A minibinder for a DUF2442 domain-containing protein from Bacillota

Target sequence: MQSWSRMDFGTGKIIFLDITQKEDMLQVEYPNGFLLDMGWYQDRYIIFVIHNFDWSHPVQQYETTETNQLPALLTEAVRLVEKESQSAGAN

Starting binder sequence: MLNFNAKELRELYVTQLRELGVEAVLDKNGDVIILSEAGVAEDKKPIVTASERYVERKLKAMQ

Computed backbone of the complex, before any changes:
């Protein structure tokens, strides 16, 4: 149940982690205005990748009803956000 | 990370809330006031919640 909470988030800084709450579970800030956010929303887990506070247009969103899929989805989310945050910093 | 002061963050938050269908304003003190969430599409409700929690944490950290 807790395997996702021990994952390597790379260059991200964990600003919130709560393995005991179903709703608000994880927030990780990345360079250049990126955010990785995960929670439970009534009937499923949702992972958001947000850039420059643009919650209206997430960079990416992942969903699952299954806790055992969270490590795989978080791995994909971390890969994306590290790639995107490095590309944005190239300006 | 983006650097926001508290005023900038509240202004961004109101703009994002409106884009998500929330009726919101800034009051005379610059605080965000939620007037209605009735216009929020069902599939957008989780992201409204997520953004609120993030903003609350960032504002608290700014004291």
């Amino acid at each position: 149940m807790q395997s996702w909470s021990r994952m390597d988030f790379g260059t991200g800084k964990i600003i919130f982690l709560d393995i005991t709450q179903k709703e608000d579970m994880l927030q990780v800030e990345y360079p250049n205005g990126f955010l990785l956010d995960m929670g439970w929303y009534q009937d499923r887990y949702i992972i958001f990748v947000i850039h420059n506070f643009d919650w209206s247009h997430p960079v990416q969103q992942y969903e699952t009803t299954e806790t055992n899929q969270l490590p795989a989805l978080l791995t994909e989310a971390v890969r994306l956000v590290e790639k995107e945050s490095q590309s944005a910093g190239a300006n | 990370m983006l650097n926001f002061n508290a005023k900038e963050l509240r202004e961004l938050y109101v703009t994002q809330l409106r884009e998500l269908g929330v009726e919101a304003v800034l009051d005379k003190n610059g605080d965000v006031i939620i007037l209605s969430e009735a216009g929020v599409a069902e599939d957008k409700k989780p992201i409204v919640t997520a953004s609120e929690r993030y903003v609350e944490r960032k504002l608290k950290a700014m004291q």

The site on the target was a face of β-strands with its adjoining loops. It offered nonpolar and aromatic side chains, including Leu35, Tyr41, Ile46, Phe48, Phe53 and Trp55, beside a polar region formed by Glu23, Asp24, Gln27 and Glu29. The binder's second helix lay across the strands, and its first helix met the target loop running from Phe53 to Ser56. All structures and binding outcomes described here came from computation, not measurement. Each round was compared with the reference, the best design up to that point, beginning with the starting binder.

1. Met1→Tyr, Gln16→Trp and Glu19→Ser together ranked worse. At the binder's N-terminus, Tyr1 lay against target Tyr30 and Pro31 instead of Glu29. In the first helix, Trp16 still covered the target loop but lacked glutamine's hydrogen bonds to Trp55 and Ser56, and Ser19 gave up a hydrogen bond to target Ser56. These lost bonds may explain the decline, although no substitution was isolated.

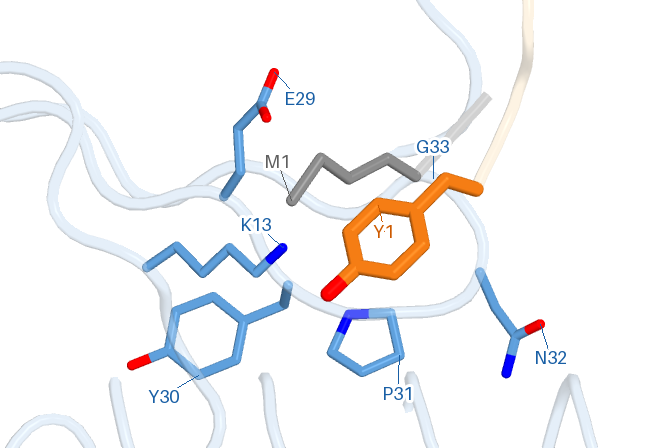
Met1→Tyr near target Glu29, Tyr30 and Pro31, with the old side chain in gray, the new one in orange and target residues in blue. Here and below, any dashes link polar atoms that lie close in one sampled model; the text goes by what most predictions agree on, which may be fewer bonds.

2. Met1→Asn alone made the design far less likely to bind, by the model. Methionine had rested against target Glu29, and the variant could not be placed reliably. That modest contact does not readily explain so large an effect.

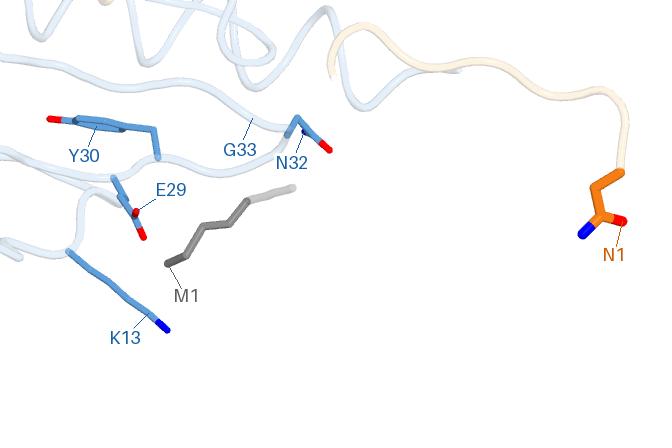
Met1→Asn, overlaid on the reference pose near target Glu29, Tyr30 and Gly33.

3. Arg57→Asn ranked better and became the reference. In the second helix, arginine had touched target Phe16, formed a salt bridge with Asp24 and hydrogen-bonded to Gln27. Asparagine kept only the hydrogen bond, so the contacts do not account for the gain.

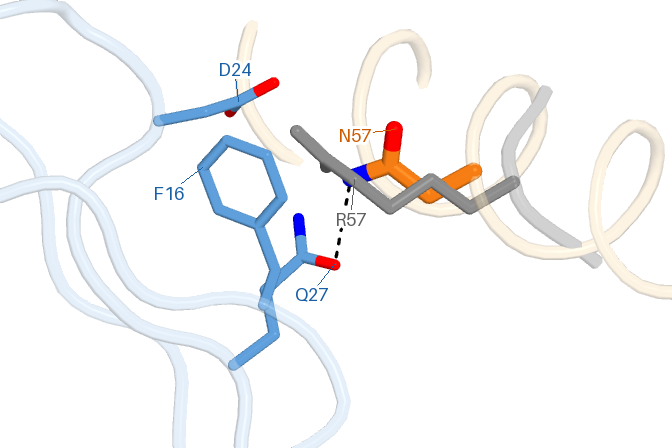
Arg57→Asn beside target Phe16, Asp24 and Gln27.

4. With Arg53→Phe, the design was expected to be a far weaker binder. This second-helix arginine had formed salt bridges with target Glu23 and Asp24, and no dependable binding geometry emerged without it. An uncharged ring was presumably a poor partner for the carboxylates.

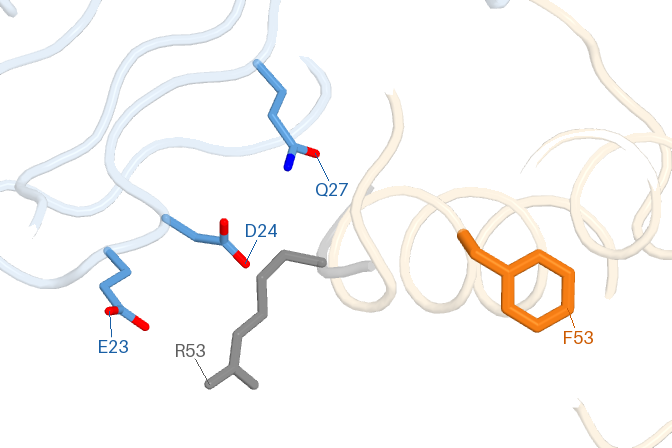
Arg53→Phe, overlaid on the reference pose beside target Glu23, Asp24 and Gln27.

5. Met1→Asn, now in the Asn57 background, ranked far worse. The backbone of Met1 had hydrogen-bonded to that of target Tyr30, whereas the variant's placement was uncertain. Asparagine has the same backbone groups, so the cause remained unclear.

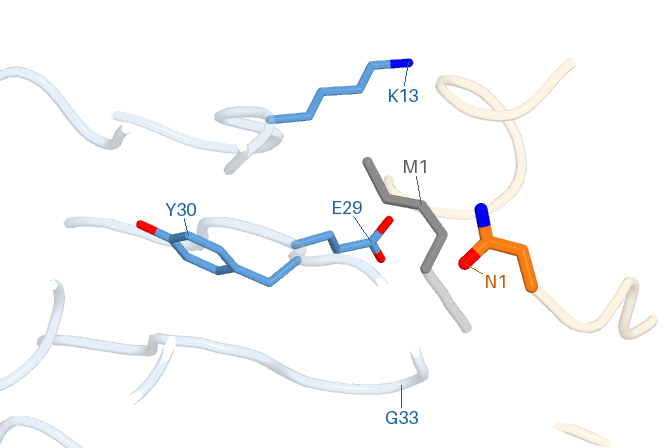
Met1→Asn, superimposed on the reference near target Lys13, Glu29 and Tyr30.

6. Combining Met1→His, Leu2→Gln and Tyr54→Trp made binding far less likely, by the model. Binder Leu2 had contacted target Gly33 and Asn52. Tyr54, in the second helix, had nestled among target Ile15, Gln27, Leu35, Phe53 and Trp55 while hydrogen-bonding to Glu29. Tryptophan is larger and lacks the hydroxyl, so it may have fitted badly, but the variant had no reliable pose and the three effects could not be separated.

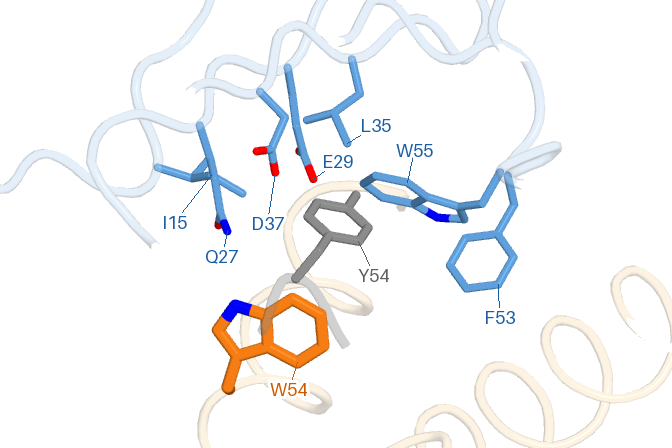
Tyr54→Trp, overlaid on the reference pose among target Ile15, Glu29, Leu35, Phe53 and Trp55.

7. Ala50→Leu ranked far worse. The alanine methyl had pointed from the second helix toward target Phe48 and Trp55. The variant could not be docked with confidence, which suggested too little room for leucine where the helix approached the strands.

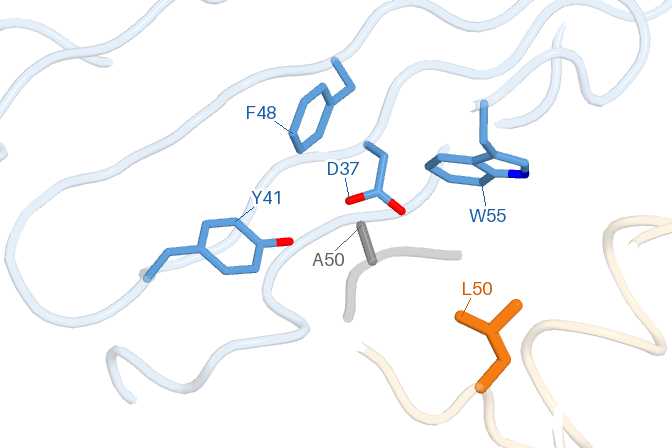
Ala50→Leu, superimposed on the reference beside target Tyr41, Phe48 and Trp55.

8. Leu20→Phe left the ranking about the same and was not kept. The ring extended this first-helix contact from target Ser56 to Trp55, while binder Gln16 shifted its contacts and lost a hydrogen bond to the target Ser56 backbone. Gain and loss may have cancelled.

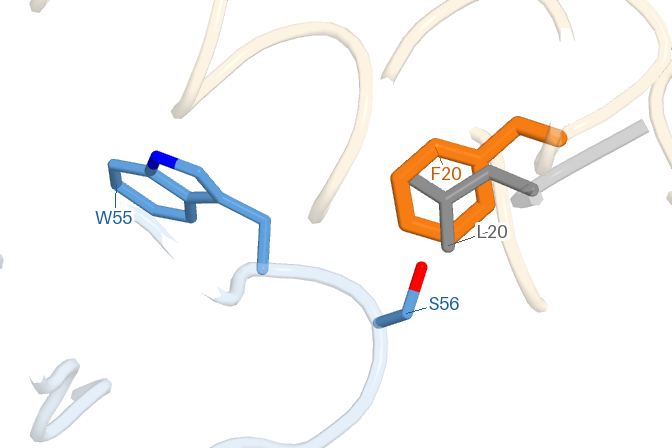
Leu20→Phe beside target Trp55 and Ser56.

9. Ser51→Leu was expected to give a stronger binder and was carried forward. Serine, in the second helix, had touched only target Trp55, whereas leucine also reached Phe53. A few contacts lapsed elsewhere, including that of binder Tyr13 with target Phe53. A nonpolar side chain probably suited these aromatic surroundings better than a hydroxyl, which is costly to remove from water.

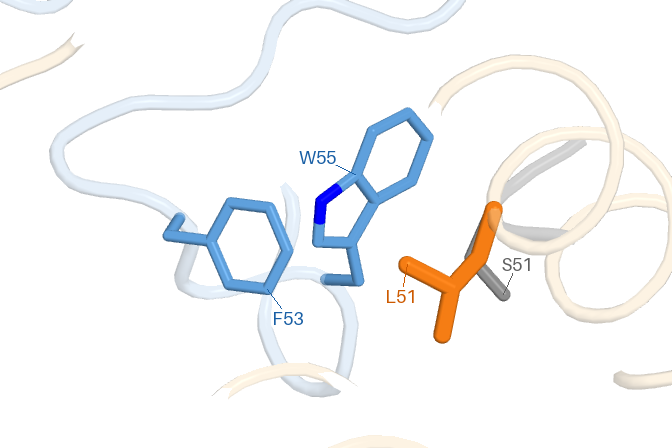
Ser51→Leu beside target Phe53 and Trp55.

10. Met1→Asn, Glu19→Lys and Asn57→Arg together ranked better, and all three entered the reference. Asn1 only skimmed the target around Gly33 and Asn52, where methionine had made closer contact. Lys19 settled against target Ser56, which glutamate had merely grazed, and Arg57 regained its salt bridge with target Asp24. Added positive charge may have suited this acidic site. However, Asn1 alone had done badly and Asn57 had earlier outranked arginine, so the effects appeared to depend on context, and no single substitution could be credited.

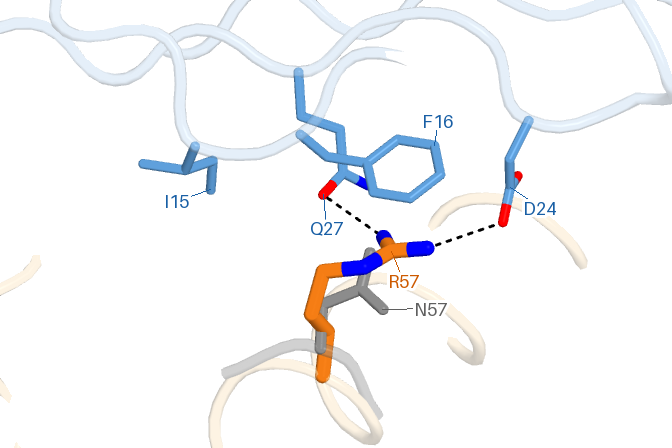
Asn57→Arg beside target Phe16, Asp24 and Gln27.

11. After Leu12→Ala, predicted binding was essentially unchanged, and the reference stood. Both side chains reached target Phe53 from the first helix, so leucine's extra bulk seemed dispensable.

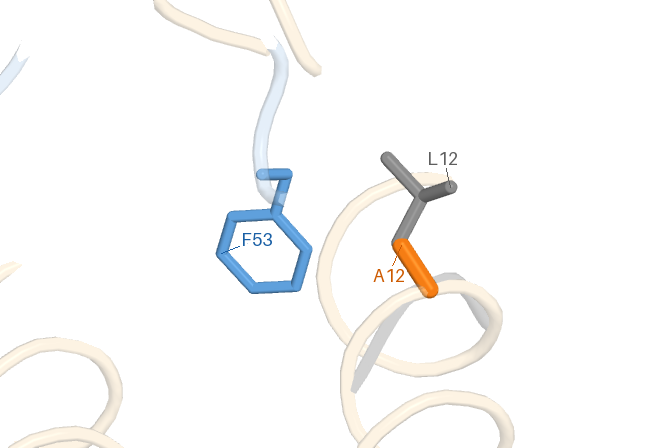
Leu12→Ala beside target Phe53.

12. Arg53→Glu was far less likely to bind, by the model. The substitution removed the positive partner of target Glu23 and Asp24, and the variant found no convincing position. Repulsion between carboxylates was plausible, although the similar result with phenylalanine pointed to the lost salt bridges as a shared cause.

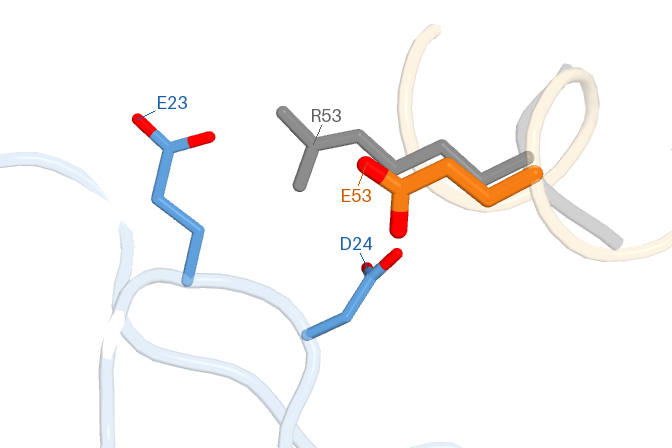
Arg53→Glu, overlaid on the reference pose beside target Glu23 and Asp24.

13. Pro46→Leu, Ile47→Met and Arg53→Glu, all in the second helix, ranked far worse. Leu46 preserved proline's contacts with target Tyr41 and Ile46, while Met47 held target Phe48 and Pro58 but lost Trp55. Glu53 made none of arginine's salt bridges. Because that charge reversal had been so damaging alone, little could be concluded about the other two substitutions.

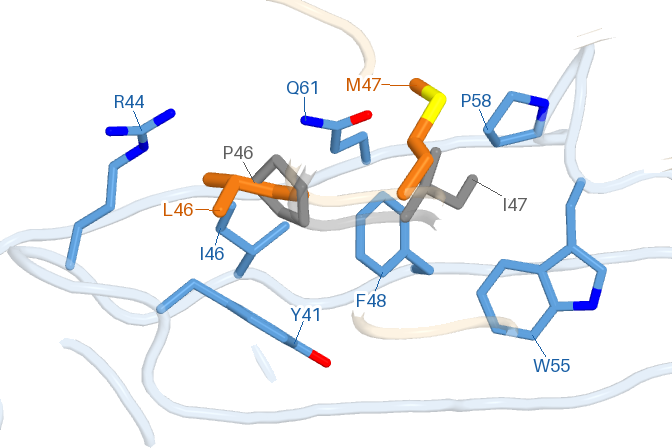
Pro46→Leu and Ile47→Met among target Tyr41, Ile46, Phe48, Trp55 and Pro58.

14. Asn1→Glu, Tyr54→Gln and Arg57→Pro produced what was expected to be a much weaker binder. Position 1 stayed peripheral. Gln54 lost tyrosine's contacts with target Ile15 and Phe53 and its hydrogen bond to Glu29, and Pro57 made no persistent contact in place of arginine's. Proline also lacks a backbone NH and may have distorted the helix, though its share of the loss was unknown.

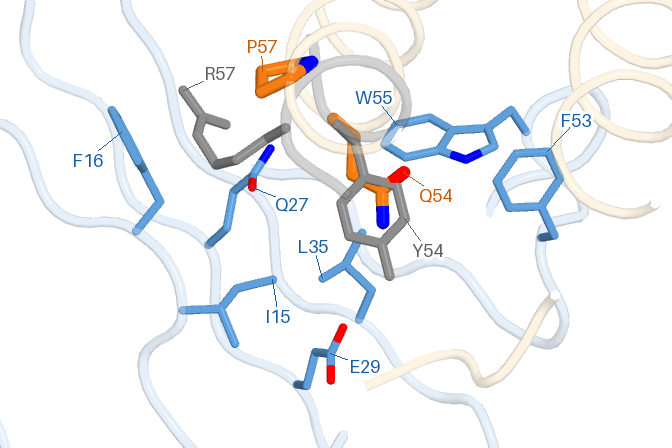
Tyr54→Gln and Arg57→Pro among target Ile15, Phe16, Gln27, Glu29 and Phe53.

15. Leu51→Val ranked about level with the reference, and leucine stayed. Valine kept the contact with target Trp55 but no longer reached Phe53. The advantage over serine therefore seemed to owe more to nonpolar character than to reach.

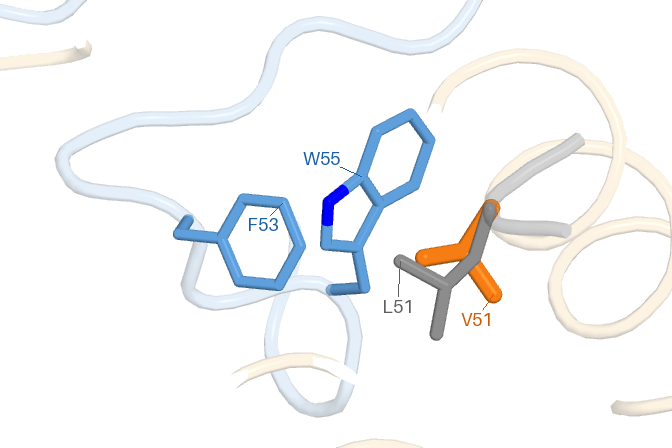
Leu51→Val beside target Phe53 and Trp55.

16. Phe4→Tyr was about as likely to bind as the reference, by the model, and was not adopted. Either ring in the binder's N-terminal loop leaned on target Phe53, and the added hydroxyl brought no evident benefit.

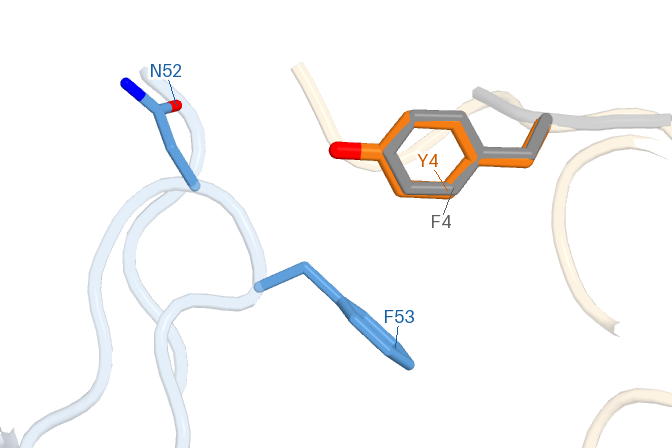
Phe4→Tyr beside target Asn52 and Phe53.

17. Ala50→Val ranked worse. Alanine had touched only target Phe48 in this reference, while valine also met Asp37, Tyr41 and Trp55. Yet binder Tyr54, a helical turn away, lost its packing against target Gln27 and Glu29. Taken with the leucine result, this suggested that extra bulk at position 50 disturbed the seating of the helix.

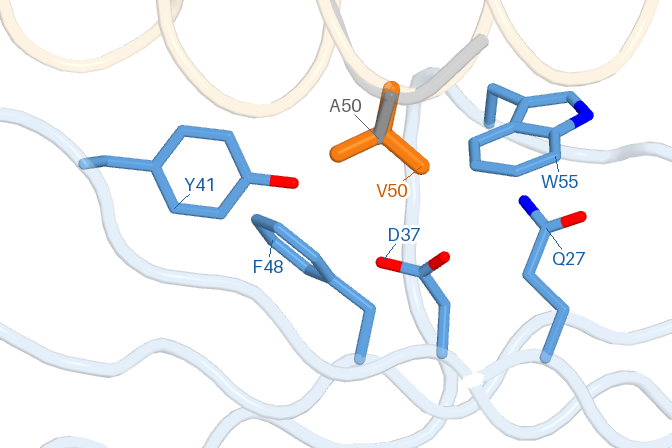
Ala50→Val among target Asp37, Tyr41, Phe48 and Trp55.

18. Leu51→Met made no appreciable difference to expected binding strength, and the reference was retained. Methionine touched target Phe53 and Trp55 as leucine had, consistent with a position that accepted several nonpolar shapes.

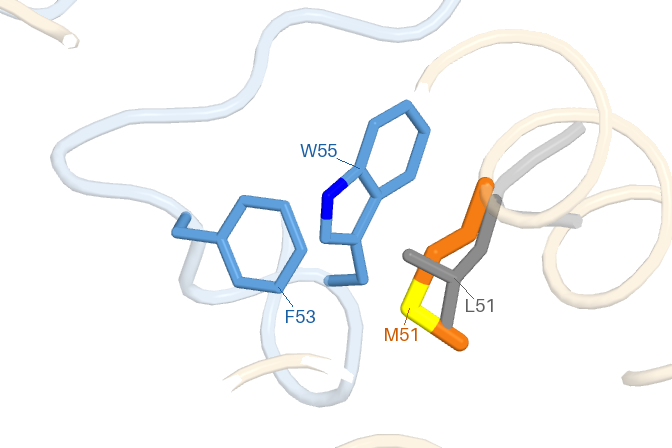
Leu51→Met beside target Phe53 and Trp55.

19. Leu12→Asp, Pro46→Gly and Ile47→Leu together ranked far worse. Asp12 put a charge against target Phe53, Gly46 only brushed the target Tyr41 and Ile46 surface that proline had covered, and Leu47 lost target Trp55. Binder Tyr54 also lost packing against target Ile15, Gln27 and Glu29. The second helix may have loosened, but the individual effects were not resolved.

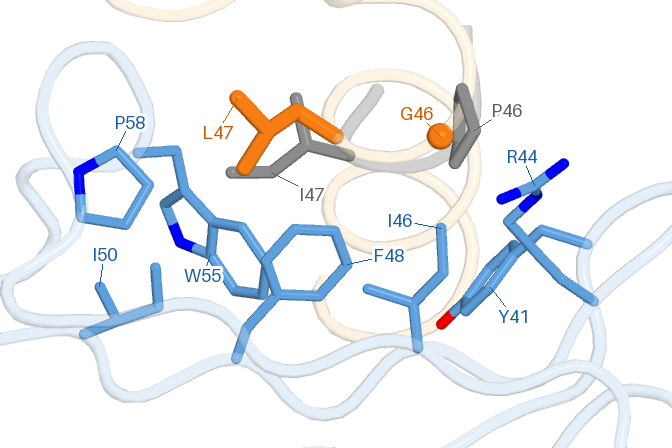
Pro46→Gly and Ile47→Leu among target Tyr41, Ile46, Phe48, Trp55 and Pro58.

The best design overall was the reference established in round 10. It ranked far better than the start, from which it differed by Met1→Asn, Glu19→Lys and Ser51→Leu, and its interface was predicted with confidence.

Final binder sequence: NLNFNAKELRELYVTQLRKLGVEAVLDKNGDVIILSEAGVAEDKKPIVTALERYVERKLKAMQ

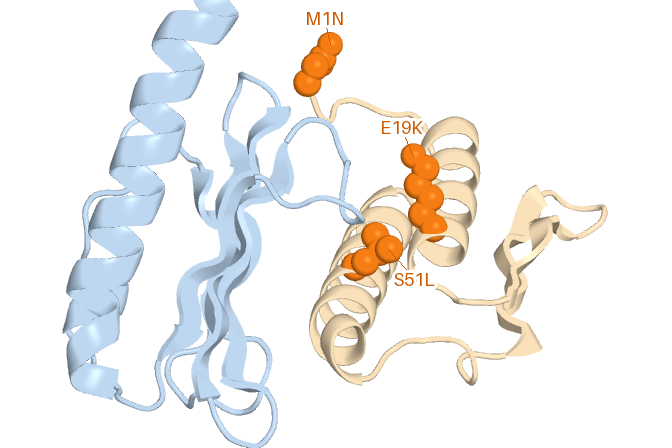
The final complex, with the target in pale blue, the binder in pale orange and side chains that differ from the start as orange spheres.

The predictions favored a binder whose second helix matched both the aromatic and the acidic parts of the site. For the aromatic part, this meant a small alanine at position 50 over target Phe48 and a nonpolar residue at 51 against target Trp55, with leucine, valine and methionine serving about equally. Binder Pro46, Ile47 and Tyr54 completed this surface, although they were changed only in combinations. For the acidic part, the clearest preference was for Arg53 opposite target Glu23 and Asp24. Binder Arg57 and Lys58 added salt bridges to target Asp24 and Glu29, respectively, though asparagine was preferred at 57 in one background and 58 was never varied.

In the first helix, the favored design used Gln16 to hydrogen-bond to the target loop's backbone and set Lys19 against target Ser56, while positions 12 and 20 tolerated nonpolar side chains of different size. The predictions argued against replacing Arg53 with an aromatic or acidic residue, enlarging Ala50, or introducing Asn1 on its own. With less certainty, they also disfavored exchanging Tyr54 or placing glycine or proline at new positions in the second helix.